Engineer: How does a small helical binder grip a surface that mixes exposed hydrophobic side chains with charges and glycine-rich loops? That is the problem at this site on a bacterial adenine phosphoribosyltransferase.

Target: MDFDKIVGRVQDFPKKGILFYDLMPVFQDPVSFRALIAEMAKPYLSDSIKKVVGIEARGFILGAPIADRIGAGFVPVRKKGKLPGEVSSLSYQLEYGTDTIEVQAGAIKPGDKVLLVDDLLATGGTARAAIDLIKKQGGEVLCVSVAIELTGIGGRERVAPVPIKSILVYPA

Starting minibinder: DAEADLRAADRYADLLLDAALLVSAAGLFSYSVSLDELANAVYSVLEEEFGVSPEEFDDLADAYLRVIERYRQ

Predicted complex (target, then binder):
Amino acid sequence: MDFDKIVGRVQDFPKKGILFYDLMPVFQDPVSFRALIAEMAKPYLSDSIKKVVGIEARGFILGAPIADRIGAGFVPVRKKGKLPGEVSSLSYQLEYGTDTIEVQAGAIKPGDKVLLVDDLLATGGTARAAIDLIKKQGGEVLCVSVAIELTGIGGRERVAPVPIKSILVYPA
Amino acid sequence: DAEADLRAADRYADLLLDAALLVSAAGLFSYSVSLDELANAVYSVLEEEFGVSPEEFDDLADAYLRVIERYRQ
């Protein structure tokens, strides 16, 4: 399926100089949505991936059905205070502002092979933080899998050396 | 202050995409609305659901554009 012909583009949105890429037309159509999930899951059908991690909230959209397709558990990573029970968190000093992300304690077990899934990779900061949090739990992040990778904004460099698999690659 | 711009750009991208998702879930992307109406819907969601003023969001967008410009050089 040619997802490039389905993805919406809105020039100068929300602001002049920005090109917005819209995945909703792909998600809203059952044929293209199933095809996207199948294509993103395909490399991992015969892997021993134990967990798929999705970053809130958009990583849940593709992460959960991919986890189901490949026979893995799904584990959400959320902003501080959103998960019940005991959590493991990654917190930074408030020097330039902060994001704190959390995962439920024990959700990633030592030695678990993990696929990190999101809809879009931009600057890579949130993905890097999730990778570090998964490693703190003893997990091994095999790949970052996204529907759209933006180039010219440093995201691939930020998540290195974890490999990225992208369905679509667009300039930022 | 390139590190601050990267964090602002991260926050910008996350906020924009989350707000656009909510606008799309409400069916507003699937209607023939104008670009201005769509932008206003996003700004309203940012303020009402995320506590981010239009002025604050515009500052984040400027940081995002600065990051893109630095990579082009």

Analyst: It has to bury the greasy patches while offering partners to the polar groups between them. All structures and outcomes here are model predictions, so experiments might show different effects on binding.

Engineer: Each round is compared with the parent sequence, the best design so far. What does Y64->Q + Y71->H do in helix 3?

Analyst: The modelled interface deteriorates. Y64 lies against target I18 and I153, whereas glutamine finds no lasting contact. Histidine keeps target G152 and I153 but loses G154. Reduced aromatic cover may be the cost, though the two effects can't be separated.

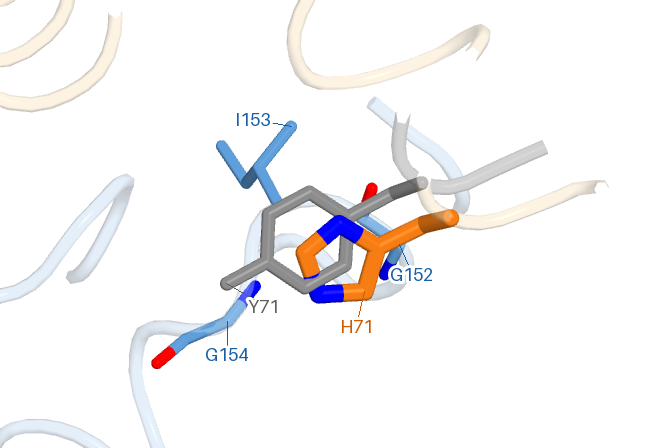
Y71->H beside target G152, I153 and G154, with the old side chain gray, the new one orange and target residues blue. Here and below, any dashes link polar atoms that lie close in one sampled model; the text counts only contacts that most of the models share.

Engineer: And L16->N, in helix 1?

Analyst: The modelled interface deteriorates sharply. Leucine rests against target P14 and F20; with asparagine, the binder has no reliable placement. A polar amide probably suits those nonpolar rings poorly.

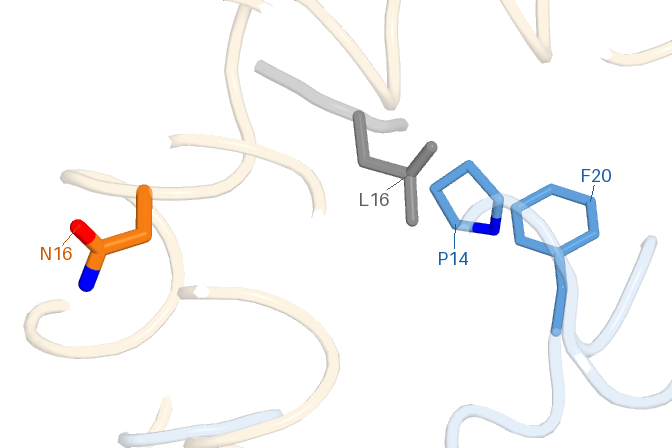
L16->N laid onto the parent's pose, near target P14 and F20.

Engineer: What about A9->H in the same helix?

Analyst: It brings a large deterioration, leaving the modelled binding position uncertain. Alanine only grazes target T123, so there is little contact to lose. Perhaps the ring lacks room.

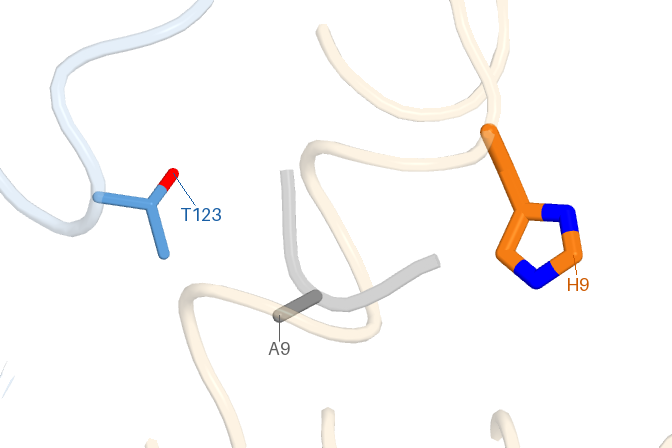
A9->H laid onto the parent's pose, near target T123.

Engineer: How does Y12->E fare, also in helix 1?

Analyst: The modelled interface deteriorates severely. Tyrosine leans on target I18, while the glutamate variant yields no trustworthy arrangement. Replacing a broad ring with a charge plausibly spoils that hydrophobic contact.

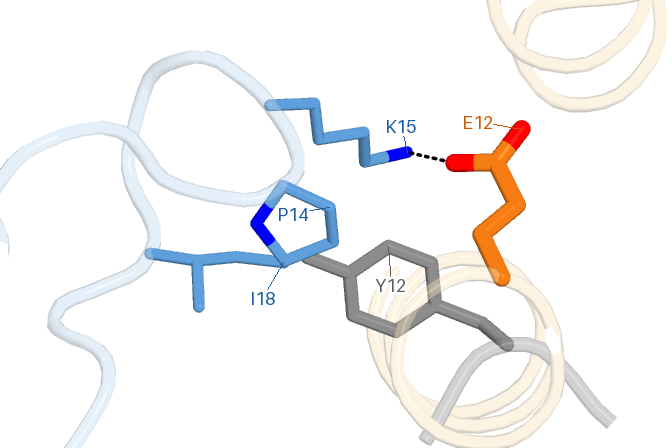
Y12->E with target P14, K15 and I18.

Engineer: And Y12->L?

Analyst: The modelled interface deteriorates, though less than with glutamate. Leucine hardly reaches target I18, and binder L21 loses target I61. Hydrophobicity alone seems insufficient; the ring's size and shape may matter too.

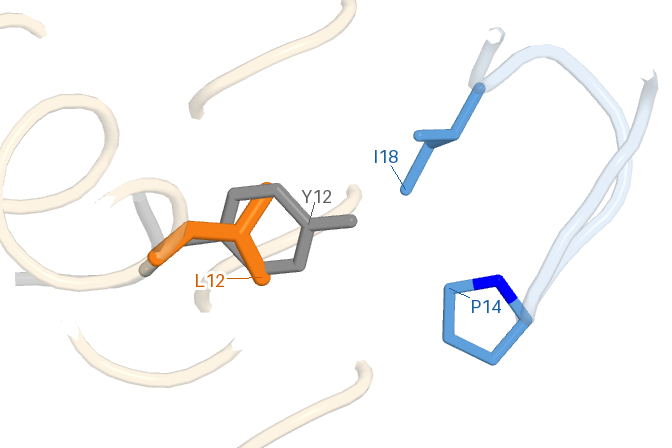
Y12->L with target P14 and I18.

Engineer: What comes of D10->A + V42->Y, in helices 1 and 2?

Analyst: A steep deterioration in the modelled interface. D10 hydrogen-bonds to target T123 and the backbone of G125, which alanine merely brushes. Tyrosine touches target F13, as valine does. Binder Y12 gains target P14, but binder L17 and F29 lose target F20 and F13, respectively. Either the missing bonds or the added bulk could be responsible.

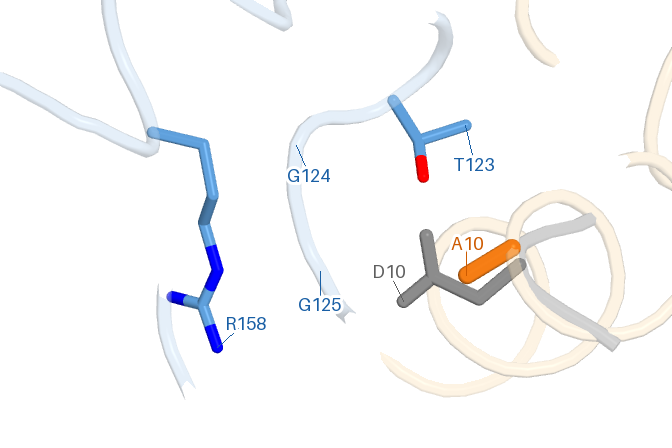
D10->A with target T123, G124, G125 and R158.

Engineer: What happens with D18->K, in helix 1?

Analyst: The modelled interface deteriorates. Aspartate forms a salt bridge with target R58. Lysine pairs with target E56 instead, but sits near the like charge of target K79. Binder D14 also loses its bridge to R58, and binder L17 loses target F20. This positive patch apparently prefers an acid.

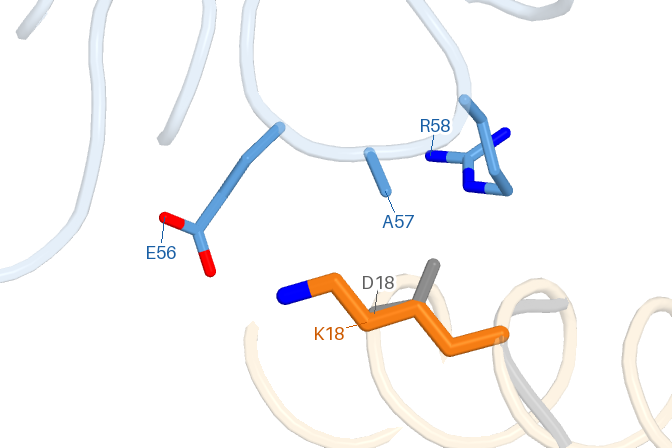
D18->K with target E56, A57 and R58.

Engineer: And A13->T, on that helix?

Analyst: The modelled interface improves. Alanine just skims target A122, while threonine sits against it, probably filling a small gap with its branched side chain. T13 joins the parent sequence.

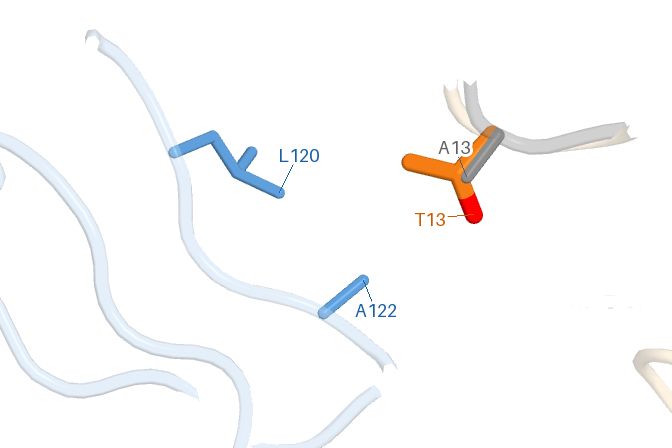
A13->T with target L120 and A122.

Engineer: How about Y31->K + Y71->R, in the loop after helix 1 and in helix 3?

Analyst: Together they make the modelled interface deteriorate. Y31 touches target V10 and hydrogen-bonds to target D22; lysine holds neither, and binder F29 loses V10 too. Arginine keeps target G152, I153 and G154 and adds a salt bridge to target E157. The loop's losses may outweigh that gain, but neither substitution is isolated.

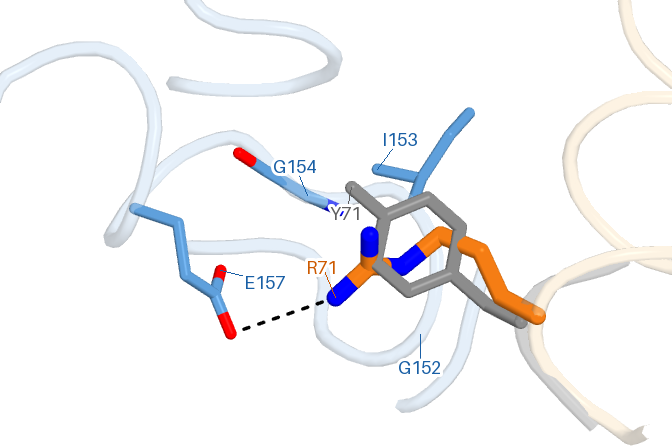
Y71->R with target G152, I153, G154 and E157.

Engineer: What does L35->F do in helix 2?

Analyst: The modelled interface deteriorates. Leucine lightly touches the target from V10 to F13. Phenylalanine presses against target D12 and F13, but binder F29 loses F13, suggesting that the bigger ring disturbs its neighbours' fit.

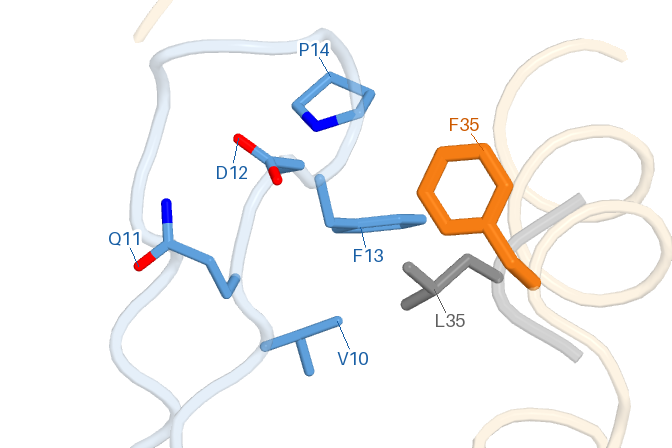
L35->F with target V10, Q11, D12, F13 and P14.

Engineer: And L6->F, early in helix 1?

Analyst: The modelled interface is essentially unchanged, so the parent sequence stays. Leucine grazes target T123, I153 and R158, whereas phenylalanine lies against T123, G154 and R158. Binder E3 gains a salt bridge to R158, and binder D10 settles closer against T123. The contacts don't explain why no benefit follows.

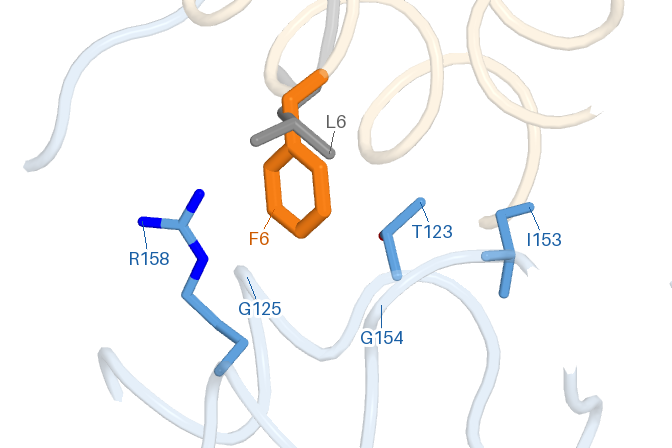
L6->F with target T123, G125, I153, G154 and R158.

Engineer: What about F57->D, in helix 3?

Analyst: Here the modelled interface deteriorates drastically. Phenylalanine covers target P14, but with aspartate no dependable complex emerges. Aromatic rings stack well on proline, and a small charged group presumably can't substitute.

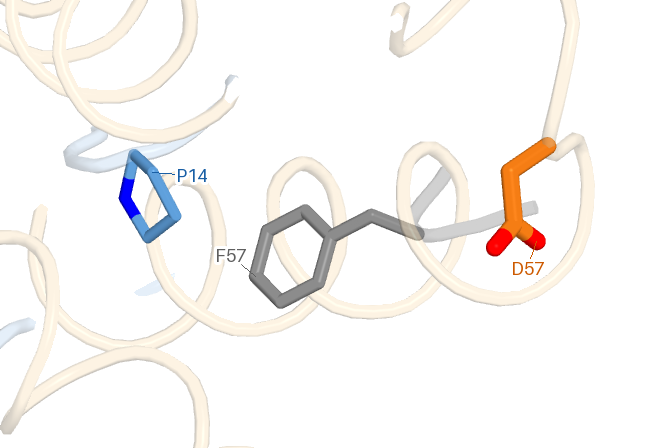
F57->D laid onto the parent's pose, near target P14.

Engineer: Back in helix 1, L16->K?

Analyst: The modelled interface deteriorates greatly, and the binder's placement becomes uncertain. As with asparagine, a polar group replaces the leucine against target P14 and F20. Both results suggest that this spot needs a hydrophobic side chain.

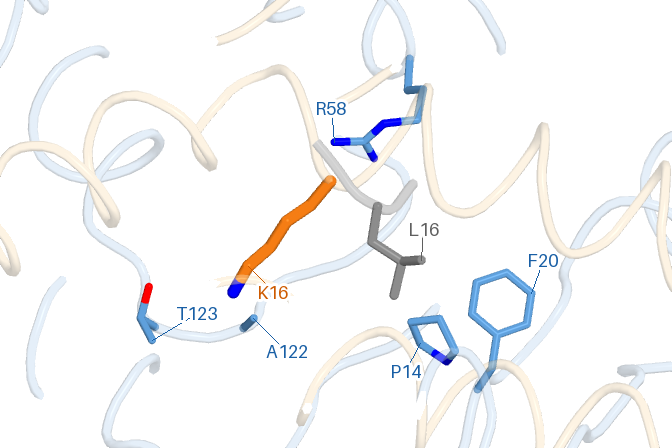
L16->K laid onto the parent's pose, near target P14, F20, R58, A122 and T123.

Engineer: And L35->V, in helix 2?

Analyst: This improves the modelled interface. Valine trades leucine's glancing contacts for a firmer one with target F13. Given the phenylalanine result, a compact side chain seems to fit best. V35 is carried forward.

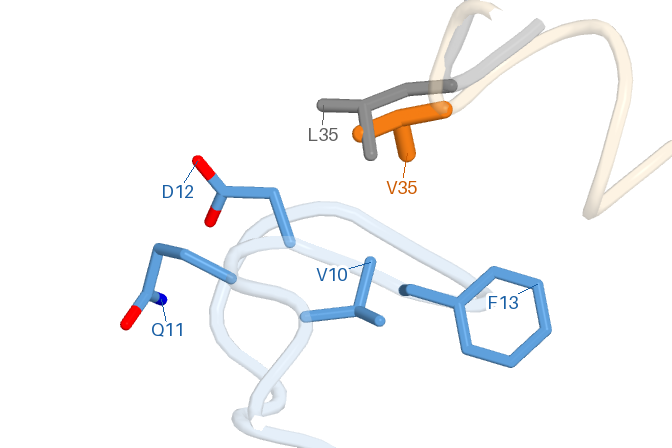
L35->V with target V10, Q11, D12 and F13.

Engineer: What follows from F29->W + I68->R, in the loop and helix 3?

Analyst: An improvement in the modelled interface. Tryptophan keeps target F13 and F20, gives up V10, and meets target D22 with a hydrogen bond. Arginine retains target I153 and A172 and hydrogen-bonds to the backbone of target G17. Each adds a donor while preserving nonpolar contact, so either could be helping. Both enter the parent sequence.

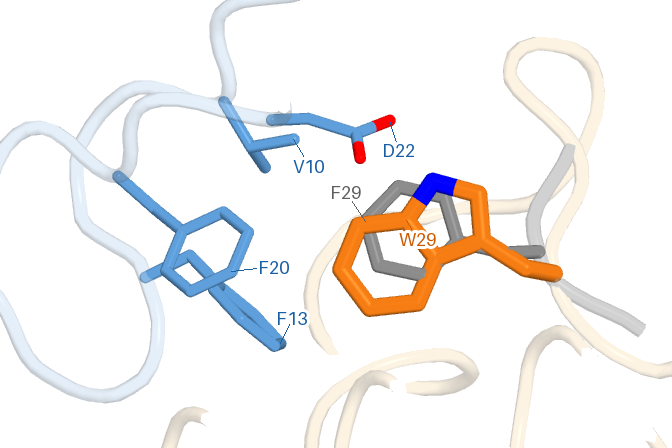
F29->W with target V10, F13, F20 and D22.

Engineer: How does R72->N do, at the end of helix 3?

Analyst: The modelled interface holds about level, and the substitution isn't kept. Arginine scarcely reaches target A172. Asparagine hydrogen-bonds to the backbone of target G152, and binder Y71 gains contact and a hydrogen bond with target E157. Such peripheral bonds may simply replace bonds to water.

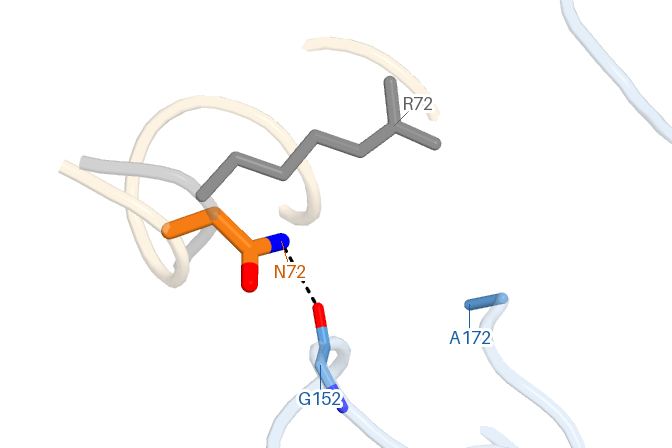
R72->N with target G152 and A172.

Engineer: And D18->T + W29->N, in helix 1 and the loop?

Analyst: The modelled interface deteriorates heavily. Threonine reduces the salt bridge with target R58 to a hydrogen bond. Asparagine gives up target F13, F20 and D22 for a hydrogen bond to target Q28. Binder Y31 gains target P25, while binder L38 loses target V10. Both the lost charge and the lost ring are plausible causes.

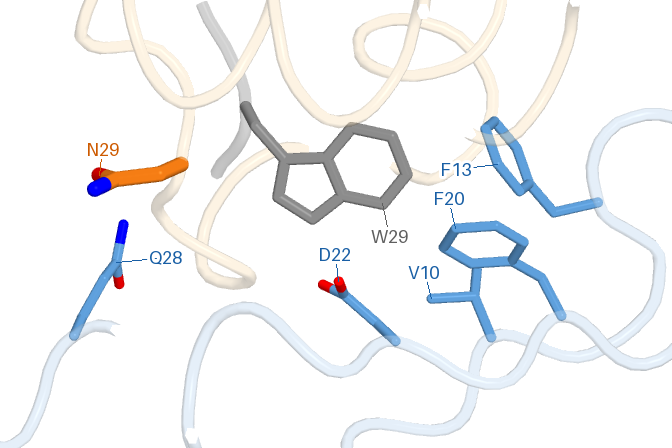
W29->N with target V10, F13, F20, D22 and Q28.

Engineer: Which design comes out best?

Analyst: The one carrying A13->T + L35->V + F29->W + I68->R. Its modelled interface improves greatly on the start and is predicted with confidence.

Final minibinder: DAEADLRAADRYTDLLLDAALLVSAAGLWSYSVSVDELANAVYSVLEEEFGVSPEEFDDLADAYLRVRERYRQ

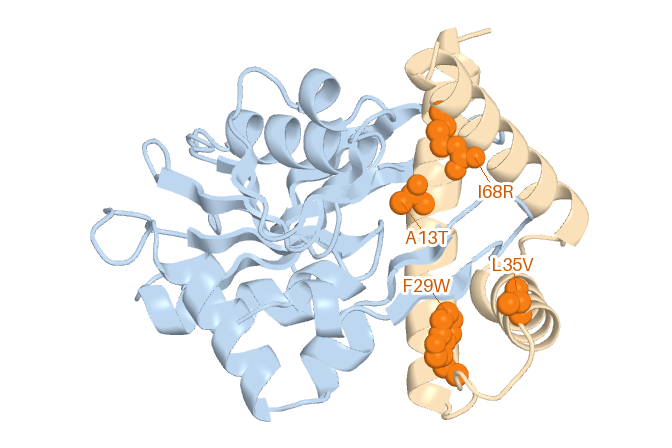
The whole final complex, with the target pale blue, the binder pale orange and side chains that differ from the start as orange spheres.

Engineer: So what does this target want from a binder?

Analyst: The predictions favor hydrophobic cover for target F13, P14 and F20, with leucine at binder position 16, aromatic rings at 12 and 57, and compact valine at 35. Threonine suits binder position 13, beside target A122, and the acids D14 and D18 complement target R58.

With less certainty, since the evidence comes from paired substitutions, they favor binder D10 against target T123 and G125, binder W29 and Y31 bonding to target D22, and binder Y64, R68 and Y71 around target I153.

They argue against polar or charged replacements at binder positions 12, 16 and 57, bulky rings at 9 and 35, and a positive charge at 18. Extra contacts at the edge, as at 6 and 72, bring no clear predicted gain in binding.